Designing a nanobody against a clostridial thioredoxin family protein

A tryptophan on a helix near the C terminus was the landmark of this binding site, a broad aromatic ring with acidic side chains nearby. It belonged to the target, a thioredoxin family protein from Clostridia, and the binder was a nanobody. All structures and binding effects described here were predicted by computation, and none was measured.

Target sequence: MKGENEKLNLEETMKVKVTIVTLKEPCSACLILNNLVKEIMAKLQNEFNNLDIQYLELSSLAKVHEIEGLEVEKFPAIIVNDEQVTAGELPDINYLISAIEWGSERHE

Starting nanobody, numbered sequentially along its chain: EVQLVESGGGLVQTGDSLRLSCAASGSGFDFWNMAWFRQAPGKQRELVARVNFRGREYYADFAKVRFTISRDTAKQTVYLQMSSLRPEDTAVYYCAVSLGGTRYWGQGTQVTVSS

Structure prediction before any mutation:
Amino acid sequence: MKGENEKLNLEETMKVKVTIVTLKEPCSACLILNNLVKEIMAKLQNEFNNLDIQYLELSSLAKVHEIEGLEVEKFPAIIVNDEQVTAGELPDINYLISAIEWGSERHE
Amino acid sequence: EVQLVESGGGLVQTGDSLRLSCAASGSGFDFWNMAWFRQAPGKQRELVARVNFRGREYYADFAKVRFTISRDTAKQTVYLQMSSLRPEDTAVYYCAVSLGGTRYWGQGTQVTVSS
């Protein structure tokens, strides 16, 4: 059988939770990064209809261990479901899209 | 342009091991989520294993113990190591990648396990 392309159908598209973790009082460079991340996520939300984007703003680091998927405590942090994609820098958009696509596929 | 070419299939006996390879071509392999599927005669194509761009692995229940998926980014290759093979593992095995809501398939490689 030869290879062929196949569109994924809606029944195979799972909800993907994207958690954006920031500090309540970021440095000036961090504030710029936070705003750029928001712009990236707004664009992605227009492109994907299965995203549940949650913004978490930390006033202290006391509860960071309660955040599922946060492995590197550098902010802004982007976590797709339970996998951290970036920490303290702009995400590589291809990696972010790949993480979303991974979470979007039904696992059996 | 995405192209996937499977190799390493063949005729083996029950209990044997076999490693399948999937050579991928195209820019962006580092970001790809790769998978192995199989299709036995008269059955639907089913997932065997997936590996994401960071190396996270997922296995179907039948494969969890006996099969291992891996990737080698330098060679742009994904492997499926199969052990303790059984006649019910007889199928055409396909490498796949999902990009932008479309799944791309290789041509497949036949694995036949005799009793």
């Amino acid at each position: 059988m030869k290879g062929e392309n196949e569109k994924l159908n809606l029944e195979e598209t799972m909800k993907v939770k994207v958690t954006i973790v920031t500090l309540k009082e970021p440095c000036s460079a961090c504030l710029i990064l936070n705003n750029l991340v928001k712009e990236i996520m707004a664009k992605l939300q227009n492109e994907f209809n299965n995203l549940d984007i949650q913004y978490l703003e930390l006033s202290s680091l006391a509860k960071v261990h309660e955040i599922e998927g946060l492995e590197v405590e550098k902010f802004p942090a982007i976590i797709v479901n339970d996998e951290q994609v970036t920490a303290g820098e702009l995400p590589d958009i291809n990696y972010l899209i790949s993480a979303i696509e991974w979470g979007s596929e039904r696992h059996e | 342009e995405v192209q996937l070419v499977e190799s390493g299939g063949g005729l083996v006996q029950t209990g044997d091991s076999l490693r399948l390879s999937c050579a991928a071509s195209g820019s962006g392999f580092d970001f790809w989520n790769m998978a192995w599927f199989r299709q036995a005669p008269g059955k639907q194509r089913e997932l065997v294993a997936r590996v994401n761009f960071r190396g996270r692995e997922y296995y179907a229940d039948f494969a969890k113990v006996r099969f291992t998926i891996s990737r080698d980014t330098a060679k742009q290759t994904v492997y499926l190591q199969m052990s303790s093979l059984r006649p019910e593992d007889t199928a055409v095995y396909y490498c796949a990648v999902s990009l932008g809501g479309t799944r791309y398939w290789g041509q497949g490689t036949q694995v036949t396990v005799s009793s």

At the start, the binder's CDR1 and CDR2 loops gathered around target Trp102 and its helix. CDR3 reached target Glu101 and Glu105 and paired its backbone with target Glu6 and Leu8. Each round was compared with the baseline, the best design up to that point.

Round 1 combined N52S in CDR2 with G101R in CDR3. Binder Asn52 had hydrogen-bonded to target Glu83 and rested on Trp102, while binder Gly101 paired with the backbone of target Leu8. The replacements were predicted to boost binding and entered the baseline. Ser52 retained the tryptophan contact, and Arg101 kept the pairing while reaching target Leu10. Binder Arg54 and Arg56 also gained target Tyr95 and Trp102, respectively, so either loop could have supplied the benefit.

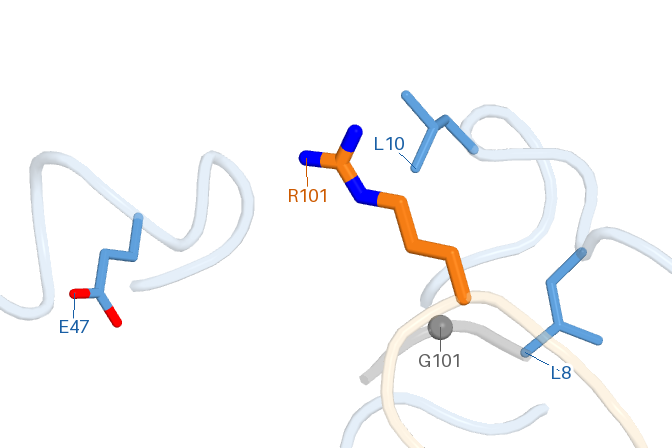
G101R beside target Leu8, Leu10 and Glu47, with the old side chain gray, the new one orange and target residues blue. Here and below, any dashes link polar atoms that lie close in one sampled model; the discussion ignores those that don't recur across predictions.

Round 2 applied S52M to the binder serine lying against target Trp102. Predicted binding diminished sharply, and serine stayed. The variant could not be placed reliably on the target. Perhaps a space that accommodated serine or asparagine was too tight for the longer methionine.

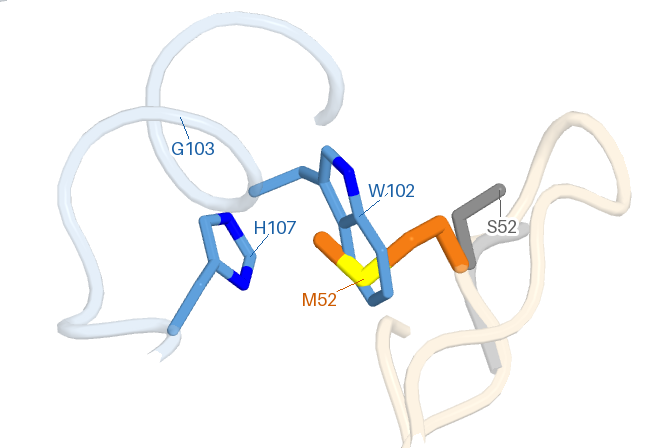
S52M laid onto the earlier design's pose, near target Trp102 and His107.

In round 3, S98T altered a CDR3 serine that hydrogen-bonded to target Glu105. This was predicted to boost binding and was carried forward. Threonine preserved the bond, while binder Arg101 shifted from target Leu10 to the backbone of Glu47. The branched side chain may have steadied the loop without sacrificing the hydroxyl.

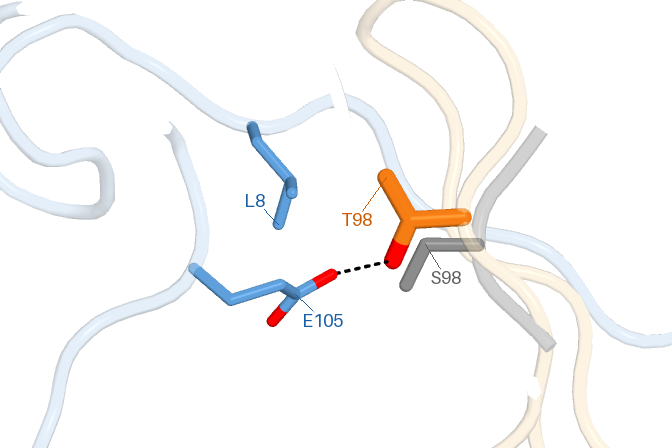
S98T with target Leu8 and Glu105.

Round 4 introduced R101G and T102G. Besides its backbone pairing, binder Arg101 had contacted target Glu47 and Asn49, and binder Thr102 had leaned on target Asn5. The pair diminished predicted binding and was discarded. Gly101 held only the pairing, and Gly102 merely grazed the target. Lost side-chain contacts and a floppier loop were both plausible causes.

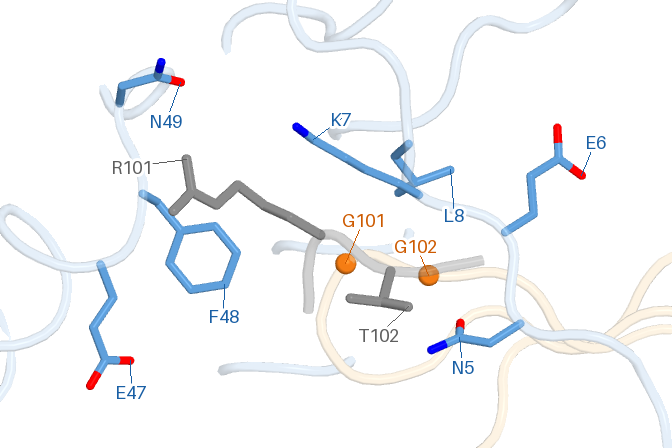
R101G and T102G among target Asn5, Leu8, Glu47 and Asn49.

Round 5 tested Y58E and T102R. Tyr58 in CDR2 had touched target Trp102 and His107 and bonded to the backbone of Glu108, while binder Thr102 met target Asn5. A boost in binding was predicted, and both joined the baseline. Glu58 kept only the tryptophan contact, whereas Arg102 hydrogen-bonded to target Asn5 and lay along Lys7. The CDR3 gains may have outweighed the CDR2 losses, though neither replacement was tested alone.

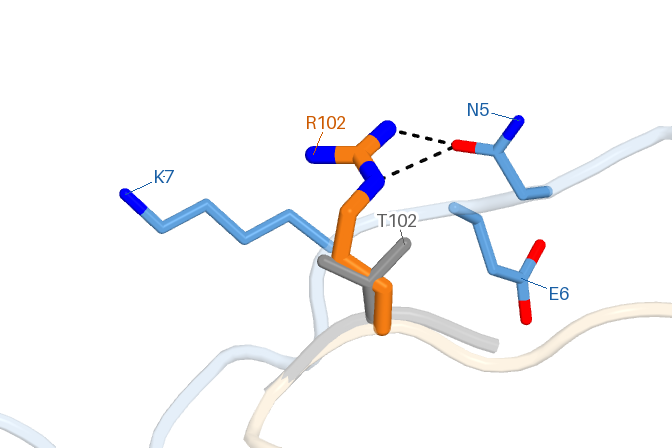
T102R alongside target Asn5, Glu6 and Lys7.

Round 6 brought F31Y and R54L. Phe31 in CDR1 had covered target Asn94 and Tyr95, and Arg54 in CDR2 had formed a salt bridge with target Glu83 and a hydrogen bond with Tyr95. Predicted binding was essentially unchanged, so the baseline stood. Tyr31 added a hydrogen bond to target Asp92, while Leu54 still touched target Tyr95 but lacked the polar links. Gain and loss may have cancelled.

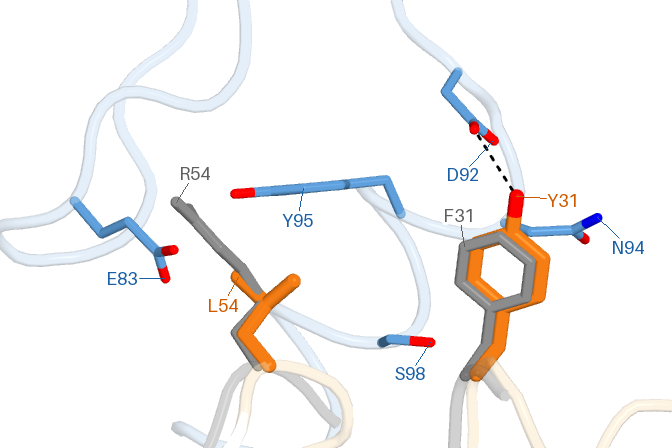
F31Y and R54L with target Glu83, Asp92, Asn94 and Tyr95.

Round 7 made R50H, T98G and L99D together. Arg50 in CDR2 had engaged target Trp102 and Glu105, binder Thr98 had bonded to that same glutamate, and binder Leu99 had only brushed target Glu101. The set was predicted to diminish binding greatly and was dropped. No dependable arrangement of the complex emerged. Removing a positive charge and a hydroxyl while adding an acid probably suited this acidic patch poorly.

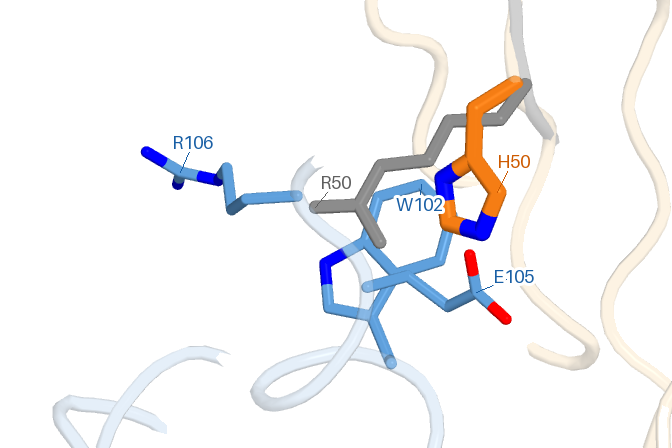
R50H superimposed on the earlier design's pose, near target Trp102 and Glu105.

In round 8, G100M gave a side chain to the CDR3 glycine whose backbone bonded to target Glu101. Modelled binding diminished, and glycine remained. Methionine kept the bond and added contact with target Glu47, Phe48 and Ile97, but binder Arg101 left target Asn49. The extra bulk may have disturbed a loop shape that glycine adopted easily.

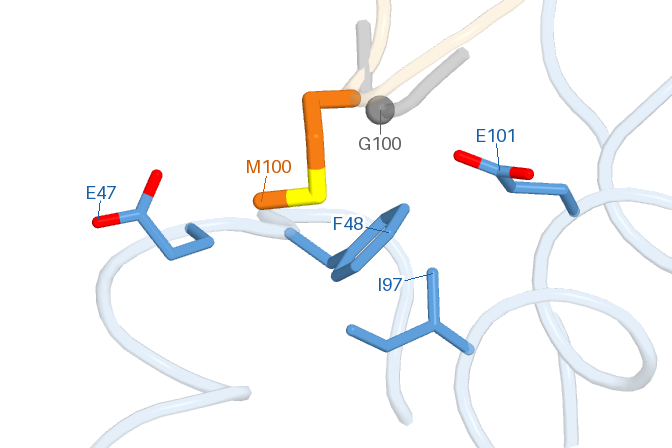
G100M among target Glu47, Phe48, Ile97 and Glu101.

Round 9 paired F31E with V51I. Binder Phe31 had sat against target Asn94 and Tyr95, while Val51 in CDR2 scarcely reached target Trp102. The prediction was for much diminished binding, and neither was kept. Glu31 lost target Tyr95 and placed its negative charge near Asp92, whereas Ile51 remained marginal. Repulsion and lost aromatic packing offered a likely explanation, although an effect of isoleucine could not be excluded.

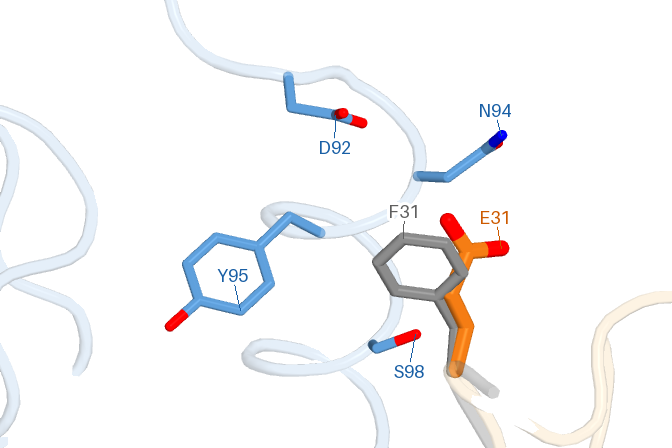
F31E facing target Asp92, Asn94 and Tyr95.

Round 10 examined R101Q and R103Y in CDR3. Arg101 had paired with the backbone of target Leu8, and Arg103 with that of target Glu6, also forming salt bridges to Glu6 and Glu105. Together they were predicted to diminish binding, leaving the baseline intact. Gln101 touched target Phe48 and Tyr103 touched target Leu8, but the backbone bonds and salt bridges at these positions vanished, which probably accounted for the decline.

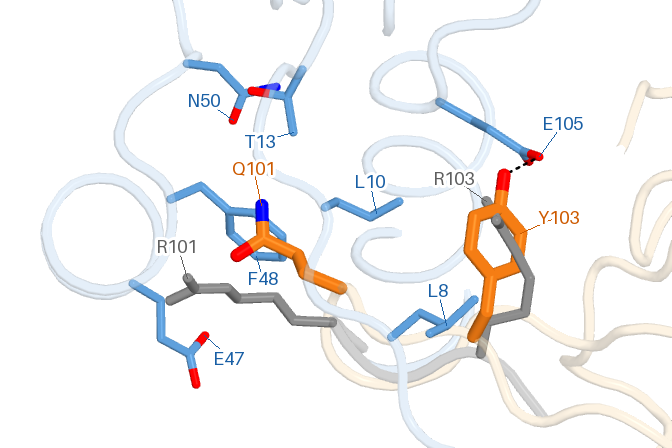
R101Q and R103Y with target Leu8, Phe48 and Glu105.

Round 11 combined F53L and T98L. Phe53 in CDR2 had rested on target Tyr95 and Ser98, and binder Thr98 had hydrogen-bonded to target Glu105. Computed binding diminished steeply, and the pair was set aside. The model gave no trustworthy placement, so contacts could not show whether the missing ring or the missing hydroxyl mattered more.

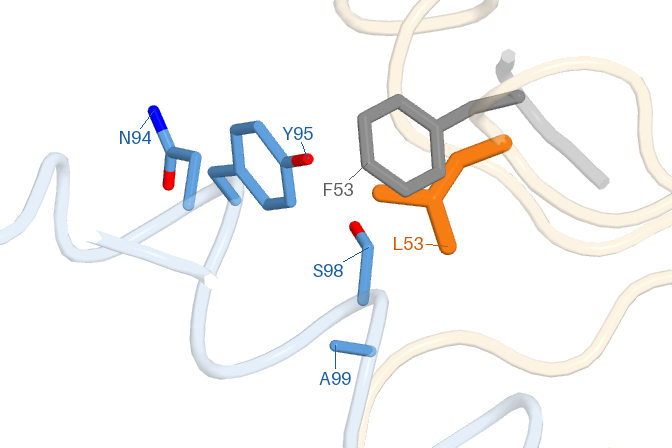
F53L laid onto the earlier design's pose, beside target Tyr95, Ser98 and Ala99.

Round 12 restored starting residues through S52N and R101G. Binder Ser52 had touched target Trp102, and binder Arg101 had contacted target Leu8 and Asn49. The reversal was predicted to diminish binding and was not adopted. Asn52 regained target Glu83 and Gly101 kept the backbone pairing, but binder Arg54 lost target Tyr95 and binder Arg102 lost target Lys7. As in round 1, the effect may have run partly through neighbors.

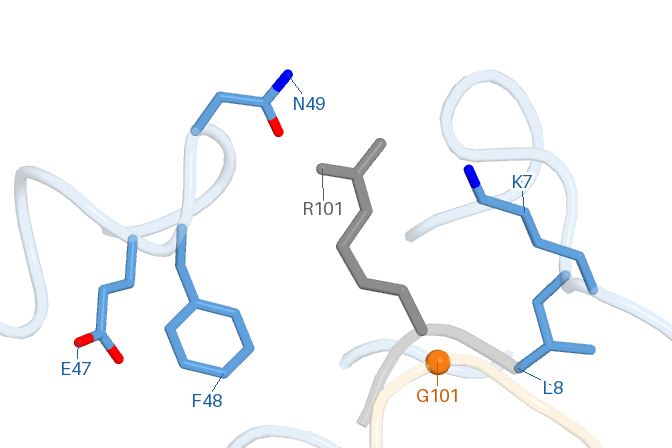
R101G near target Lys7, Leu8 and Asn49.

Round 13 tried E58Q and Y104K. Binder Glu58 had lain against target Trp102, and Tyr104 in CDR3 against target Asn5. These replacements greatly diminished predicted binding and were rejected. Gln58 added target His107, but Lys104 made almost no contact, and binder Arg102 lost its bond to target Asn5. A loosened hold on the target's N-terminal segment was one possible cause.

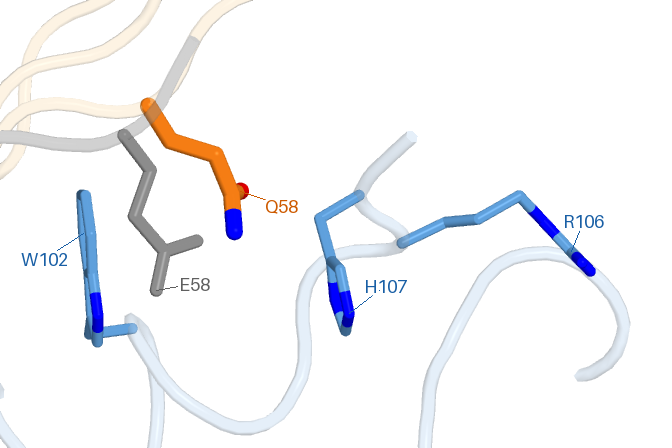
E58Q with target Trp102, Arg106 and His107.

In round 14 came V51F and R101Y. Binder Val51 had hardly met target Trp102, while binder Arg101 touched target Leu8 and Asn49 and lay near the similarly charged Lys7. Binding was predicted to diminish severely, so the baseline held. Tyr101 nevertheless packed against target Thr13 and Phe48 and hydrogen-bonded to Asn49 and Asn50. The contacts did not explain the result, though Phe51, still barely at the interface, might have crowded the nanobody's own fold.

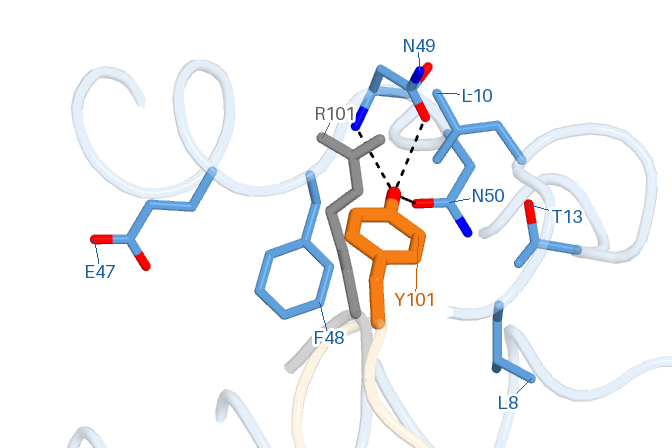
R101Y among target Thr13, Phe48, Asn49 and Asn50.

Round 15 introduced G100D and R103A. Binder Gly100 had bonded to target Glu101, and binder Arg103 had covered target Leu8 and bridged to Glu6 and Glu105. Predicted binding was heavily diminished, and both were discarded. The backbone bonds survived, but Asp100 sat close to the negative charge of target Glu101, and Ala103 lost the salt bridges and packing. Both changes likely worsened the charge match.

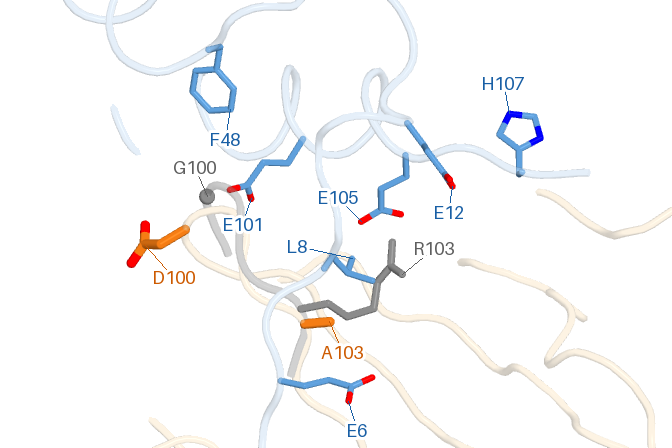
R103A and G100D with target Glu6, Leu8, Glu101 and Glu105.

Round 16 made Y104R alone, at the binder tyrosine resting on target Asn5. It was expected to diminish binding, and tyrosine stayed. Arg104 hydrogen-bonded to that asparagine, but binder Arg102 ceased to, and framework Trp105 lost target Glu4. The new bond apparently just displaced an existing one.

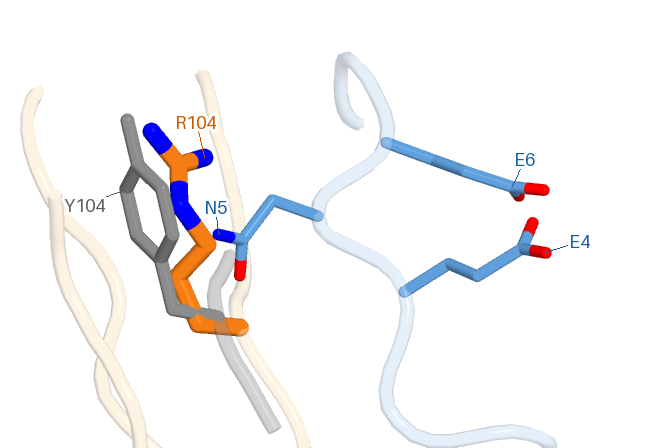
Y104R beside target Glu4, Asn5 and Glu6.

Round 17 combined F31Y, R54L and R101L. Binder Phe31 and Arg54 had shared target Tyr95, with the arginine also bridging to Glu83, while binder Arg101 lay by target Lys7, Leu8 and Asn49. The combination was predicted to boost binding and became the baseline. Tyr31 and Leu54 repeated their round 6 contacts, and Leu101 kept the backbone pairing while settling against target Phe48 and Asn50. Because the other replacements had been neutral together on the same baseline, the gain pointed to R101L, at least in their company. Leucine probably helped by supplying nonpolar packing and removing a positive charge near target Lys7.

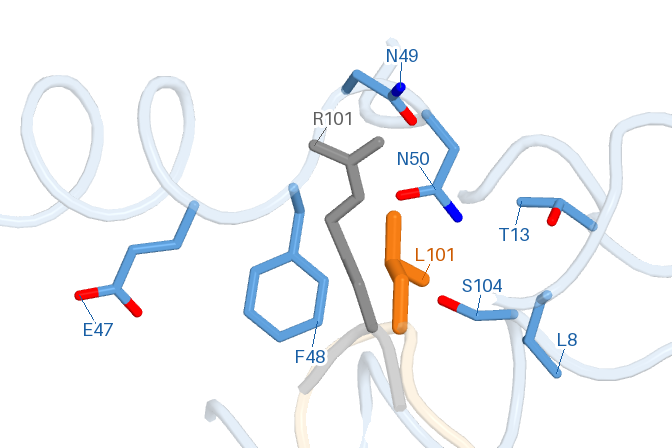
R101L among target Leu8, Phe48 and Asn50.

Round 18 tested Y59A and Y104N. Tyr59 in CDR2 had no persistent target contact, and binder Tyr104 lay on target Asn5. Predicted binding hardly moved, and the baseline was retained. Ala59 stayed out of the interface, while Asn104 both touched and hydrogen-bonded to target Asn5, suggesting that an aromatic ring was not essential there.

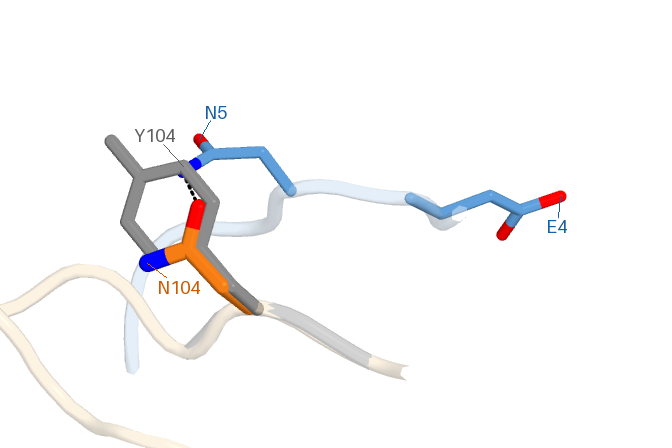
Y104N with target Glu4 and Asn5.

The best design was therefore that of round 17. Its replacements, F31Y, N52S, R54L, Y58E, S98T, G101L and T102R, were together predicted to boost binding greatly over the start, and its interface was modelled with confidence.

Final sequence: EVQLVESGGGLVQTGDSLRLSCAASGSGFDYWNMAWFRQAPGKQRELVARVSFLGREEYADFAKVRFTISRDTAKQTVYLQMSSLRPEDTAVYYCAVTLGLRRYWGQGTQVTVSS

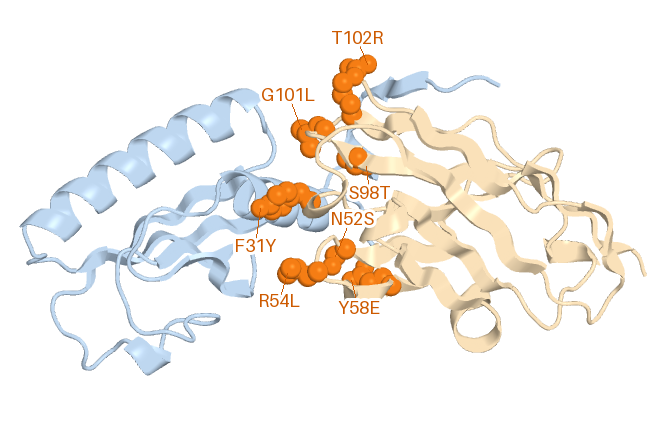
The whole final complex, with the target pale blue, the binder pale orange and side chains that differ from the start as orange spheres.

Along the target's helix, the predictions favored aromatic residues at binder positions 31 and 53 against target Tyr95, with binder Asn33, Arg50, Glu58 and a small Ser52 around target Trp102. In CDR3 they favored Thr98 and Arg103 facing target Glu105, glycine at 100, leucine at 101 against target Phe48, and arginine at 102 beside target Asn5, with backbone pairing to target Glu6 and Leu8 preserved. Binder position 104 accepted tyrosine or asparagine.

The predictions disfavored methionine at binder positions 52 and 100 and a positive charge at 104. Less certainly, because the evidence came from combined replacements, they also argued against a bulky residue at 51, loss of the hydroxyl at 98 or the arginine at 103, and acidic side chains next to target Asp92 or Glu101.